Side-chain edits in a minibinder against a Dietzia phage head-tail adapter protein

The target is the phage head-tail adapter protein from Dietzia.

Target sequence: MIVFQDRAVLERREIVDRDRYGSPIYADVEIPVRCTMSPLGSTETVAHRDMVSTRYRMLTGPRTEIKPADRVVWRGVDYDVDGDVERHTVAGRDHHFEVILKRTTG

Starting binder sequence: SEKEAKKAAKKMAKKVMKKVKKLAKKLKAPPDSDPYDFLVEVIARMGYKLLKKEGKLSPKMFKLFLRFAFMLLEEEADEQRQ

The two are predicted to dock like this:
């Protein structure tokens, strides 16, 4: 059983309107998610946010699919998706998603 | 004031979620699409347009609206698990 104790925010660009010429208007959509954040490799404090790893494994529940173009903000630190999103199913139903995150800029 | 902005965003989120529920009964998610992603898209589009129509659209207001709308969406999902 996976316990989703952490709270993060997915930053996703969505088309929210079109102008009179049909061109898309985008907005940043910030989606709060429950997740499990597990550090990969130990990287200690840097000049910005304290006590964070450069890479994390993020797990989300079956209703929260992470997309490769999403950014993740957790404890004020930005992460990019590093690689593919893994879909884990049980008995043909989504059980959880797993993604590797890499700290943005650093 | 920030308290007034939060109250307005919450009221608007409730209004949009009420409309989303009506649309969800008429519109079924496309068979190949993720139902959650579909709802996120619909909420974002309806909220943006509604805030724009009422002259309340700004980046801060849209962000607050989304926060409350997704909170309401989670409450709805929890109730339907029963």
């Amino acid at each position: 059983m996976i316990v989703f104790q952490d709270r993060a925010v997915l930053e996703r660009r969505e088309i929210v309107d079109r102008d009179r010429y049909g061109s898309p208007i985008y907005a940043d959509v910030e989606i709060p998610v429950r997740c499990t954040m597990s550090p990969l490799g130990s990287t200690e404090t840097v000049a910005h946010r304290d006590m964070v790893s450069t890479r994390y494994r993020m797990l989300t529940g079956p209703r929260t699919e992470i997309k490769p173009a999403d950014r993740v903000v957790w404890r004020g630190v930005d992460y990019d998706v590093d690689g593919d999103v893994e879909r884990h199913t049980v008995a043909g139903r989504d059980h959880h998603f797993e993604v590797i995150l890499k700290r943005t800029t650093g | 004031s920030e308290k007034e902005a939060k109250k307005a965003a919450k009221k608007m989120a409730k209004k949009v979620m009420k409309k989303v529920k009506k649309l969800a009964k008429k519109l079924k998610a496309p068979p190949d699409s993720d139902p959650y992603d579909f709802l996120v898209e619909v909420i974002a589009r309806m909220g943006y347009k509604l805030l724009k129509k009422e002259g309340k659209l700004s980046p801060k207001m849209f962000k607050l609206f989304l926060r409350f709308a997704f909170m309401l969406l989670e409450e709805e999902a929890d109730e339907q698990r029963q």

All structures and outcomes here are computed predictions, and none has been tested by experiment.

1. The first design applies p.Val40Met to the starting binder, which serves as the parent sequence. Val40, in the binder's second helix, rests against target Ile31. The thing to know about this edit is that it greatly weakens the predicted interaction. The variant has no reliable placement on the target, so its contacts cannot explain the loss. Methionine may give up valine's compact fit without adding anything in return. Valine stays.

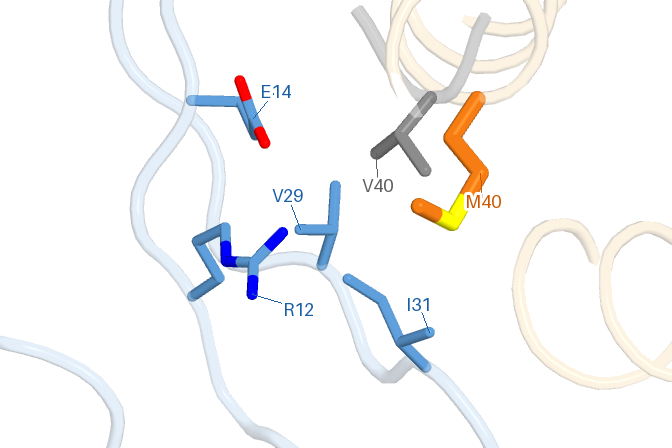
Close-up of p.Val40Met, with the old side chain in gray, the new one in orange, and target Arg12, Glu14, Val29 and Ile31 in blue. The close-ups each come from a single predicted structure, whose polar contacts are dashed; the text follows the consensus of the predictions, so the two can differ.

2. The edit p.Phe70Gln replaces a ring in the binder's third helix that lies against target Val29, Ile31 and Pro32. With glutamine in place, the target is predicted to be engaged far less well than by the parent sequence, and the bound arrangement becomes uncertain. A polar amide is probably a poor substitute for a broad ring over these nonpolar residues. The edit is dropped.

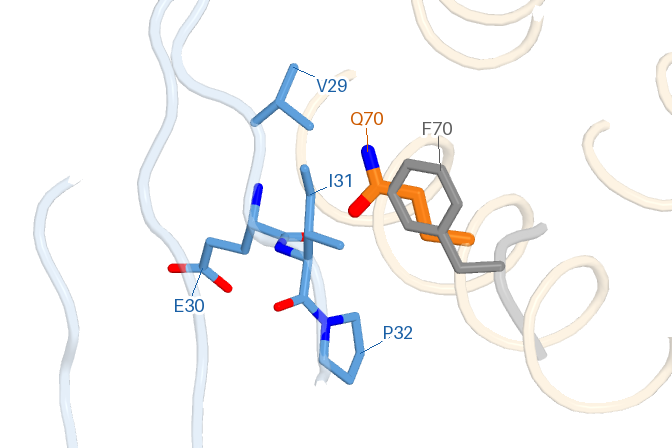
The edit p.Phe70Gln beside target Val29, Glu30, Ile31 and Pro32.

3. In the third helix, p.Lys63Met changes a lysine that lies against target Glu30 and forms a salt bridge with it. Under this edit, the modelled interface becomes much weaker. No dependable binding geometry emerges. Methionine keeps much of lysine's length but none of its charge, which suggests that attraction to the glutamate matters in this parent sequence. Lysine is retained.

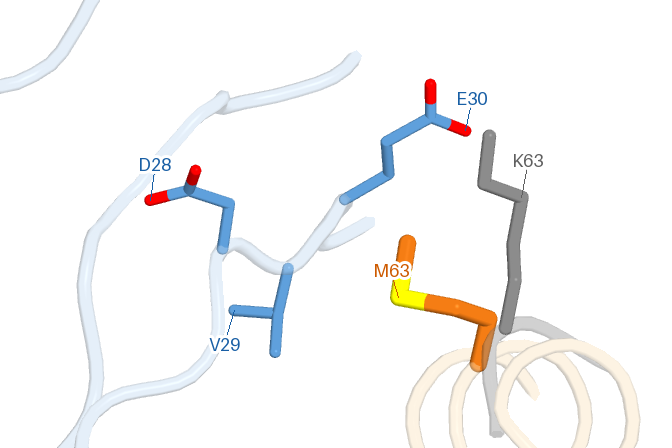
The edit p.Lys63Met with target Asp28, Val29 and Glu30.

4. The edit p.Phe70Glu returns to the binder ring that covers target Val29, Ile31 and Pro32. Judged against the parent sequence, it confers greatly diminished predicted binding and is set aside. Where the variant would sit is unclear. As with glutamine, the likely cost is lost nonpolar coverage, and glutamate might also be repelled by nearby target Glu30.

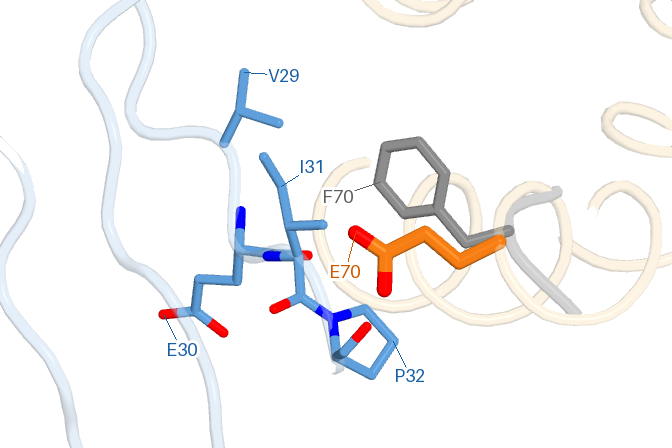
The p.Phe70Glu variant laid onto the parent's pose, with target Val29, Glu30, Ile31 and Pro32.

5. The edit p.Lys52Glu reverses the charge of a second-helix residue that forms a salt bridge with target Asp17. The point to take from this edit is that it weakens the computed interaction. The new side chain cannot be located with confidence, but turning an attractive pair into two neighboring acids is a plausible cause. The parent sequence is unchanged.

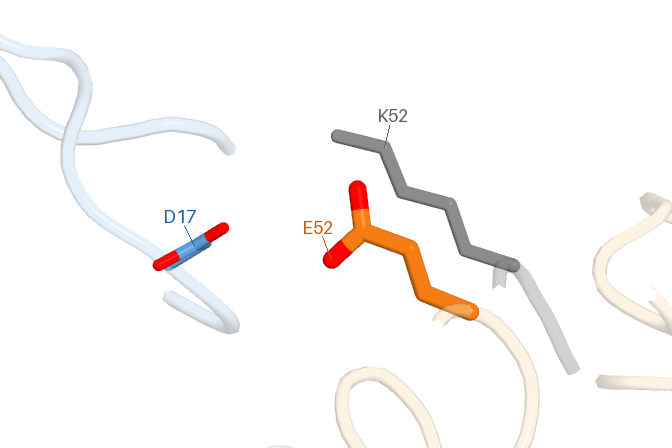
The edit p.Lys52Glu near target Asp17.

6. The edit p.Phe62Ala removes a third-helix ring that leans on target Ala27. With alanine in place, the target is expected to be engaged much more poorly than by the parent sequence. The prediction does not settle on a trustworthy complex. A methyl group probably cannot fill the space the ring occupies, either against the target or within the binder. Phenylalanine stays.

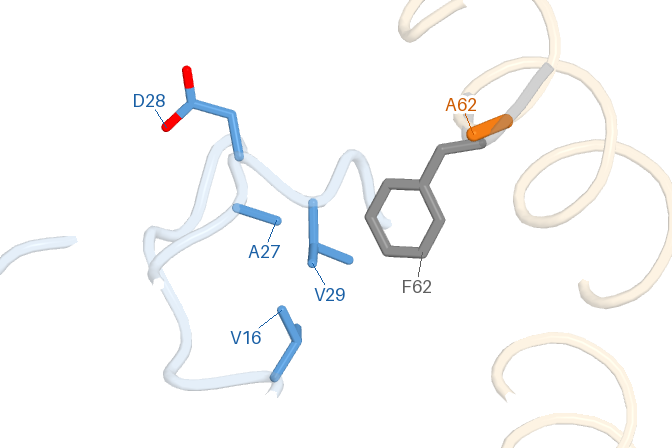
The edit p.Phe62Ala with target Val16, Ala27, Asp28 and Val29.

7. The edit p.Ala44Val enlarges a second-helix residue that only grazes target Val16 and Val29. Under this edit, the predicted interface becomes weaker, so alanine is kept. The variant's position is too uncertain for contacts to be read. The added bulk may hinder the helix's close approach to the target, and valine is also less suited to helices than alanine.

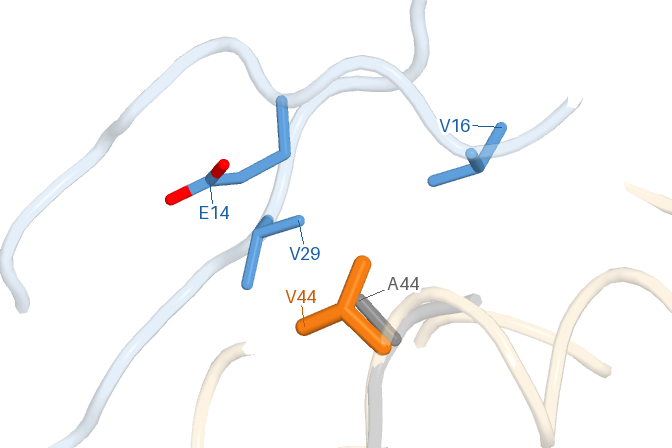
The p.Ala44Val variant superimposed on the parent's pose, with target Glu14, Val16 and Val29.

8. The edit p.Lys63Tyr puts an aromatic ring in place of the binder lysine paired with target Glu30. Judged against the parent sequence, it confers sharply diminished binding in the prediction and is discarded. No convincing bound arrangement is found. Tyrosine and methionine differ in shape but both lack a positive charge, which again points to the lost attraction to the glutamate.

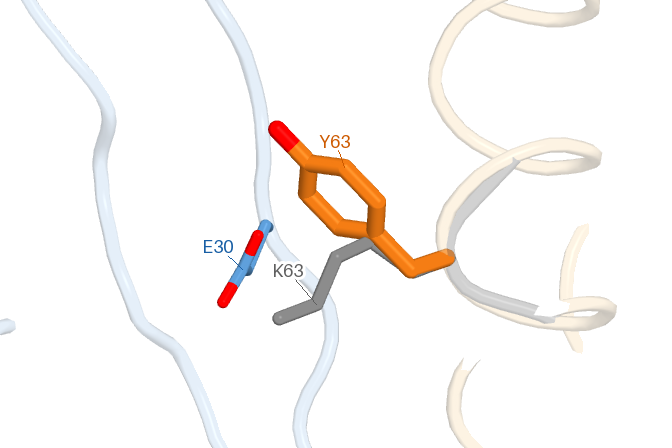
The p.Lys63Tyr variant overlaid on the parent's pose, with target Glu30.

9. The edit p.Glu41Lys reverses a charge in the second helix, where the glutamate makes only glancing contact with target Glu14. The thing to know here is that the edit strengthens the predicted interaction. Lys41 lies against that target glutamate, and replacing a like charge with an opposite one probably helps. Elsewhere, binder Glu74 gains contact with target Arg34, while binder Asp37 trades proximity to target Glu65 for proximity to Glu14 and loses its salt bridge to target Lys67. This design becomes the parent sequence.

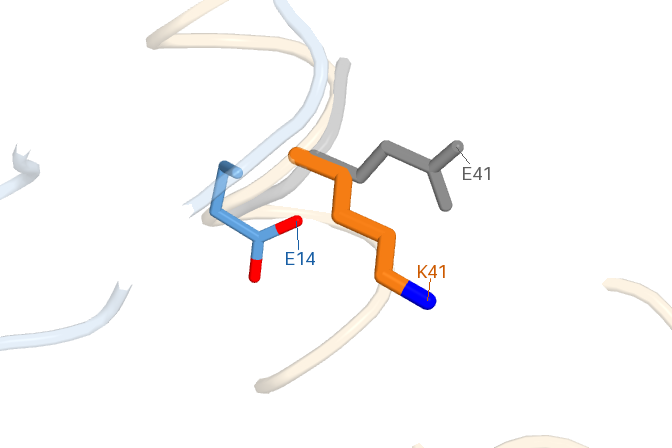
The edit p.Glu41Lys beside target Glu14.

10. The edit p.Pro31Lys alters a binder loop residue that has no consistent contact with the target. With lysine in place, the target is predicted to be engaged about as well as by the parent sequence. The lysine finds no lasting partner either, so extra positive charge seems to do little away from the interface. The edit is not carried forward.

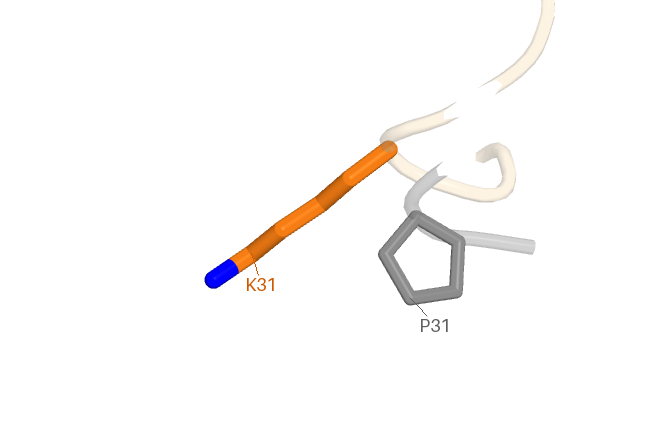
The edit p.Pro31Lys, with no target residue close enough to be drawn.

11. The edit p.Tyr48Arg replaces a second-helix ring that lies across target Val16 and Asp17. Under this edit, the computed interface becomes far weaker, and the binder can no longer be placed reliably. Although arginine could in principle pair with the aspartate, the flat packing surface of tyrosine appears to be worth more. Tyrosine remains.

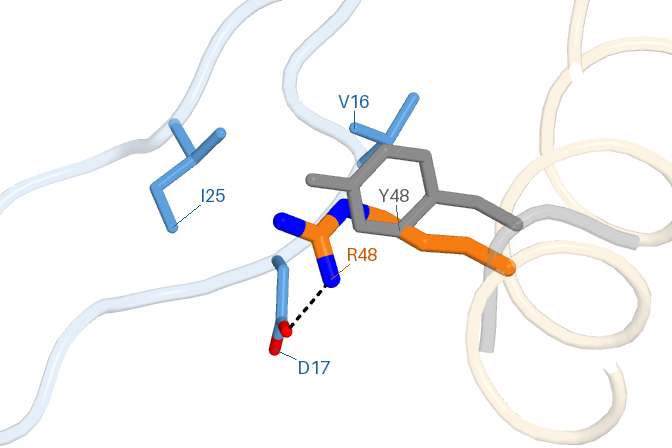
The edit p.Tyr48Arg with target Val16, Asp17 and Ile25.

12. The edit p.Ala44Met lengthens the small binder side chain that brushes target Val16 and Val29. Judged against the parent sequence, it confers diminished predicted binding. Methionine reaches target Glu14, Val29 and Ile31, and binder Phe62 gains contact with Val29. However, binder Lys41 loses target Glu14, and binder Phe70 loses target Val29. Extra bulk here seems to disturb its neighbors, which would also fit the valine result. Alanine stays.

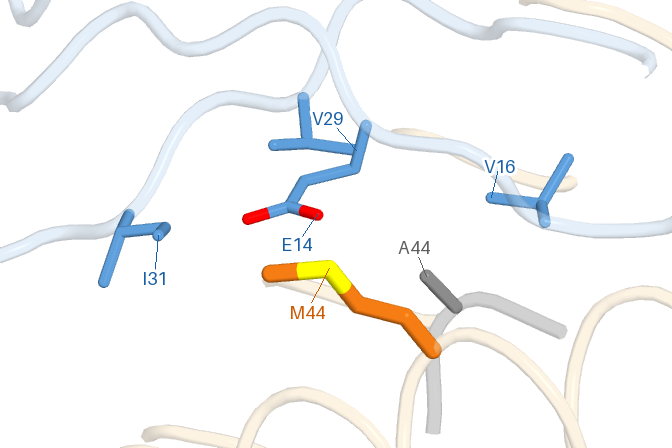
The edit p.Ala44Met among target Glu14, Val16, Val29 and Ile31.

13. The edit p.Val40Arg puts a long, charged side chain where the binder's valine meets target Ile31. What matters about this edit is that it strengthens the modelled interaction. Arginine keeps that contact and hydrogen bonds to the backbone of target Arg63, a bond methionine cannot donate, and this may outweigh the like charge of nearby target Arg12. Binder Asp37 regains its salt bridge to target Lys67. Binder Glu74 pairs with target Arg63 and binder Ala77 touches it, while binder Glu74 and Asp78 let go of target Arg34. The edit joins the parent sequence.

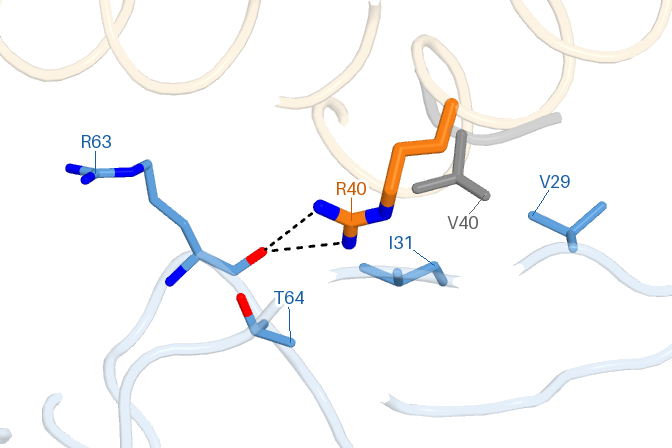
The edit p.Val40Arg with target Val29, Ile31, Arg63 and Thr64.

14. The edit p.Arg45Met changes a second-helix arginine that rests on target Val16 and hydrogen bonds to the backbone of target Ile15. With methionine in place, predicted engagement of the target is about the same as for the parent sequence. The contact with the valine survives and the hydrogen bond goes, suggesting that this bond adds little or that nonpolar packing offsets its loss. Arginine is kept.

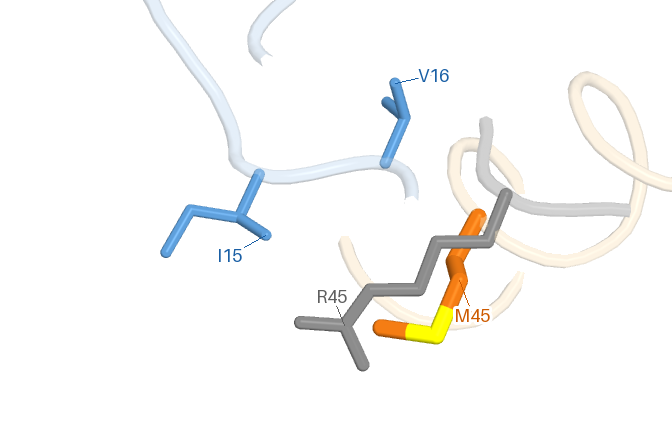
The edit p.Arg45Met beside target Ile15 and Val16.

15. The edit p.Asp78Gln neutralizes a third-helix residue that forms a salt bridge with target Arg63. Under this edit, the interface is expected to become weaker. Glutamine only skims the arginine, so the negative charge is probably what makes this position useful. The parent sequence keeps aspartate.

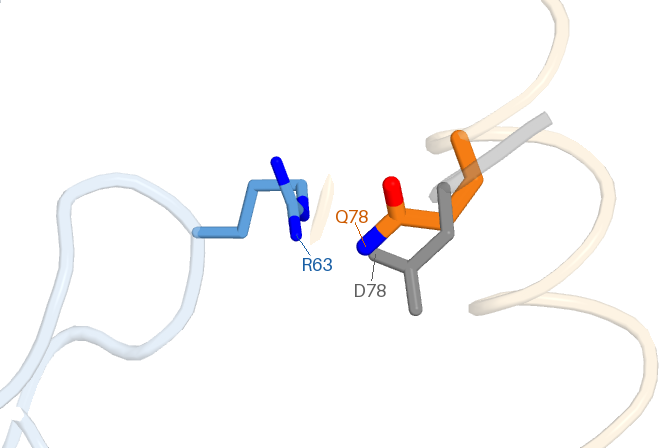
The edit p.Asp78Gln near target Arg63.

16. The edit p.Ala77Ile enlarges a third-helix residue that sits against target Arg63. Judged against the parent sequence, it confers essentially no change in computed binding. Isoleucine touches the same arginine and gains no other partner. The position apparently has room for more bulk without profiting from it, and the edit is left out.

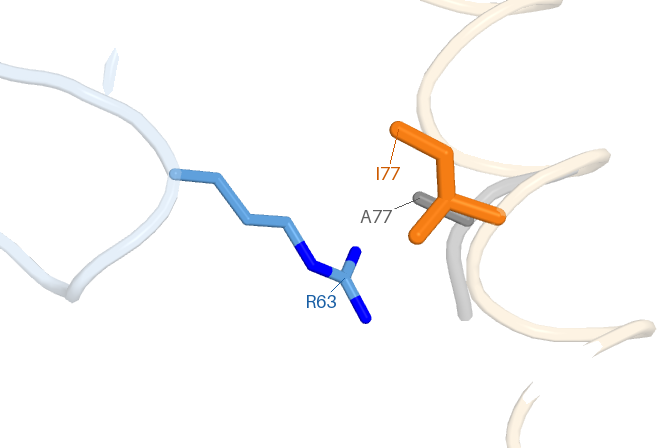
The edit p.Ala77Ile beside target Arg63.

17. The edit p.Arg81Asp reverses a charge in the third helix, where the binder's arginine lies close to the likewise positive target Arg63. The thing to know about this edit is that it strengthens the predicted interaction. Asp81 forms a salt bridge with that target arginine, and binder Asp78 recovers its bridge to target Arg34. Converting repulsion into attraction is the likely reason. This design becomes the parent sequence.

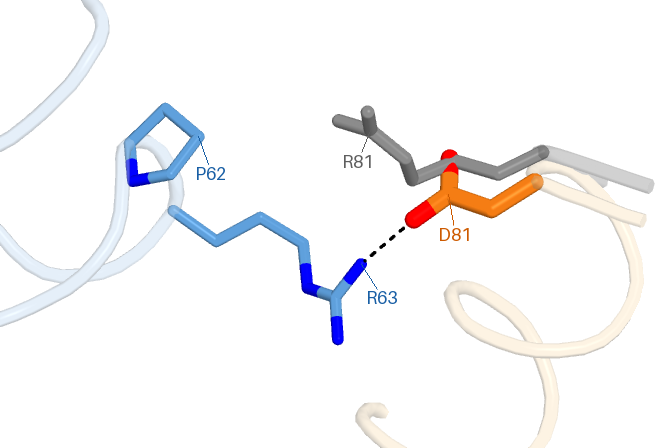
The edit p.Arg81Asp with target Pro62 and Arg63.

18. The edit p.Glu74Asn shortens and neutralizes a third-helix side chain that forms a salt bridge with target Arg63. With asparagine in place, the target is predicted to be engaged far less well than by the parent sequence. Asn74 holds no persistent contact, and binder Asp78 loses its bridge to target Arg34. Glutamate's reach and charge probably help hold this stretch of helix near both arginines. Glutamate is retained.

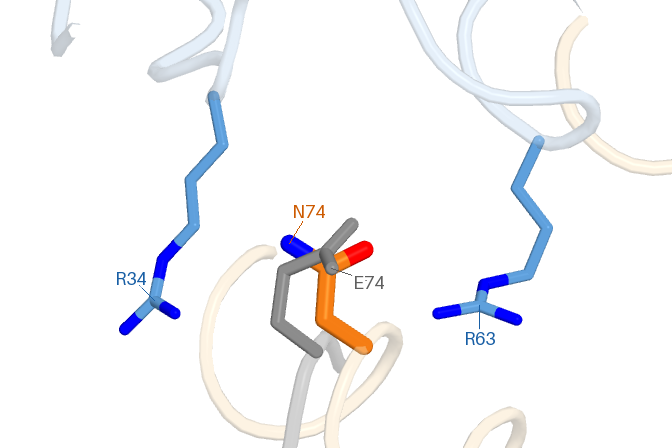
The edit p.Glu74Asn with target Arg34 and Arg63.

19. The edit p.Leu66Thr puts a smaller, polar residue in the third helix, where leucine contacts target Val29. Under this edit, the modelled interface becomes stronger. Threonine keeps that contact and hydrogen bonds to the backbone of target Glu30, while binder Phe62 gains target Val16, Asp28 and Val29. Binder Lys49 loses contact with target Asp17, and binder Lys63 loses its salt bridge to target Glu30. The new bond and a closer fit of the ring plausibly outweigh those losses. The edit is carried forward.

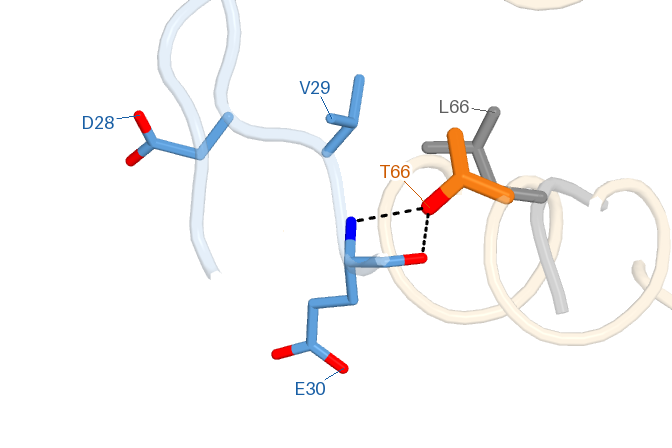
The edit p.Leu66Thr with target Asp28, Val29 and Glu30.

The best design overall combines p.Val40Arg, p.Glu41Lys, p.Leu66Thr and p.Arg81Asp. It is predicted to bind far better than the starting binder, and its interface is modelled with confidence.

Final binder sequence: SEKEAKKAAKKMAKKVMKKVKKLAKKLKAPPDSDPYDFLRKVIARMGYKLLKKEGKLSPKMFKLFTRFAFMLLEEEADEQDQ

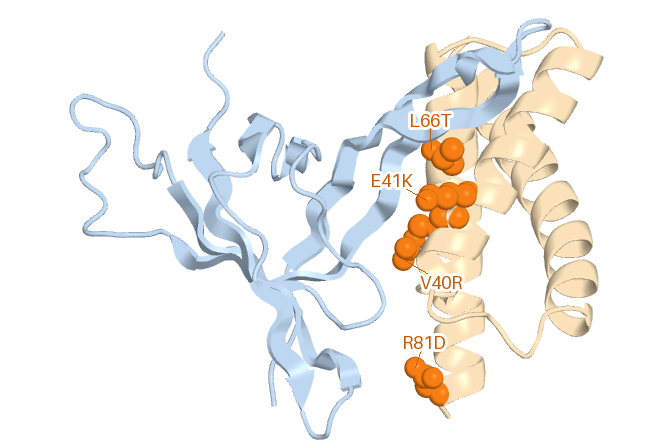
The whole final complex, with the target in pale blue, the binder in pale orange and the side chains that differ from the start as orange spheres.

The predictions favor a binder that lays aromatic rings on the target's strands. Binder Tyr48, Phe62 and Phe70 together cover target Val16, Ala27, Val29 and Ile31, and every replacement tried for them is very costly. Alanine is preferred at binder position 44. Side chains that both pack and hydrogen bond to the target's backbone are also favored, as with binder Arg40 and Thr66.

Around this center, the predictions favor charges matched to the local surface. Binder Glu74, Asp78 and Asp81 gather around target Arg63, with the first two also reaching target Arg34, while binder Lys41 meets target Glu14. Lysine is also preferred to the alternatives tried at binder positions 52 and 63, although neither keeps its salt bridge in the final model, where binder Arg67 pairs with target Glu30.

On this computed evidence, the things to avoid are removing the binder's interface rings, enlarging position 44, neutralizing positions 63, 74 or 78, and placing a like charge opposite the target's at positions 41, 52 or 81. The edits tried at binder positions 31, 45 and 77 make little predicted difference.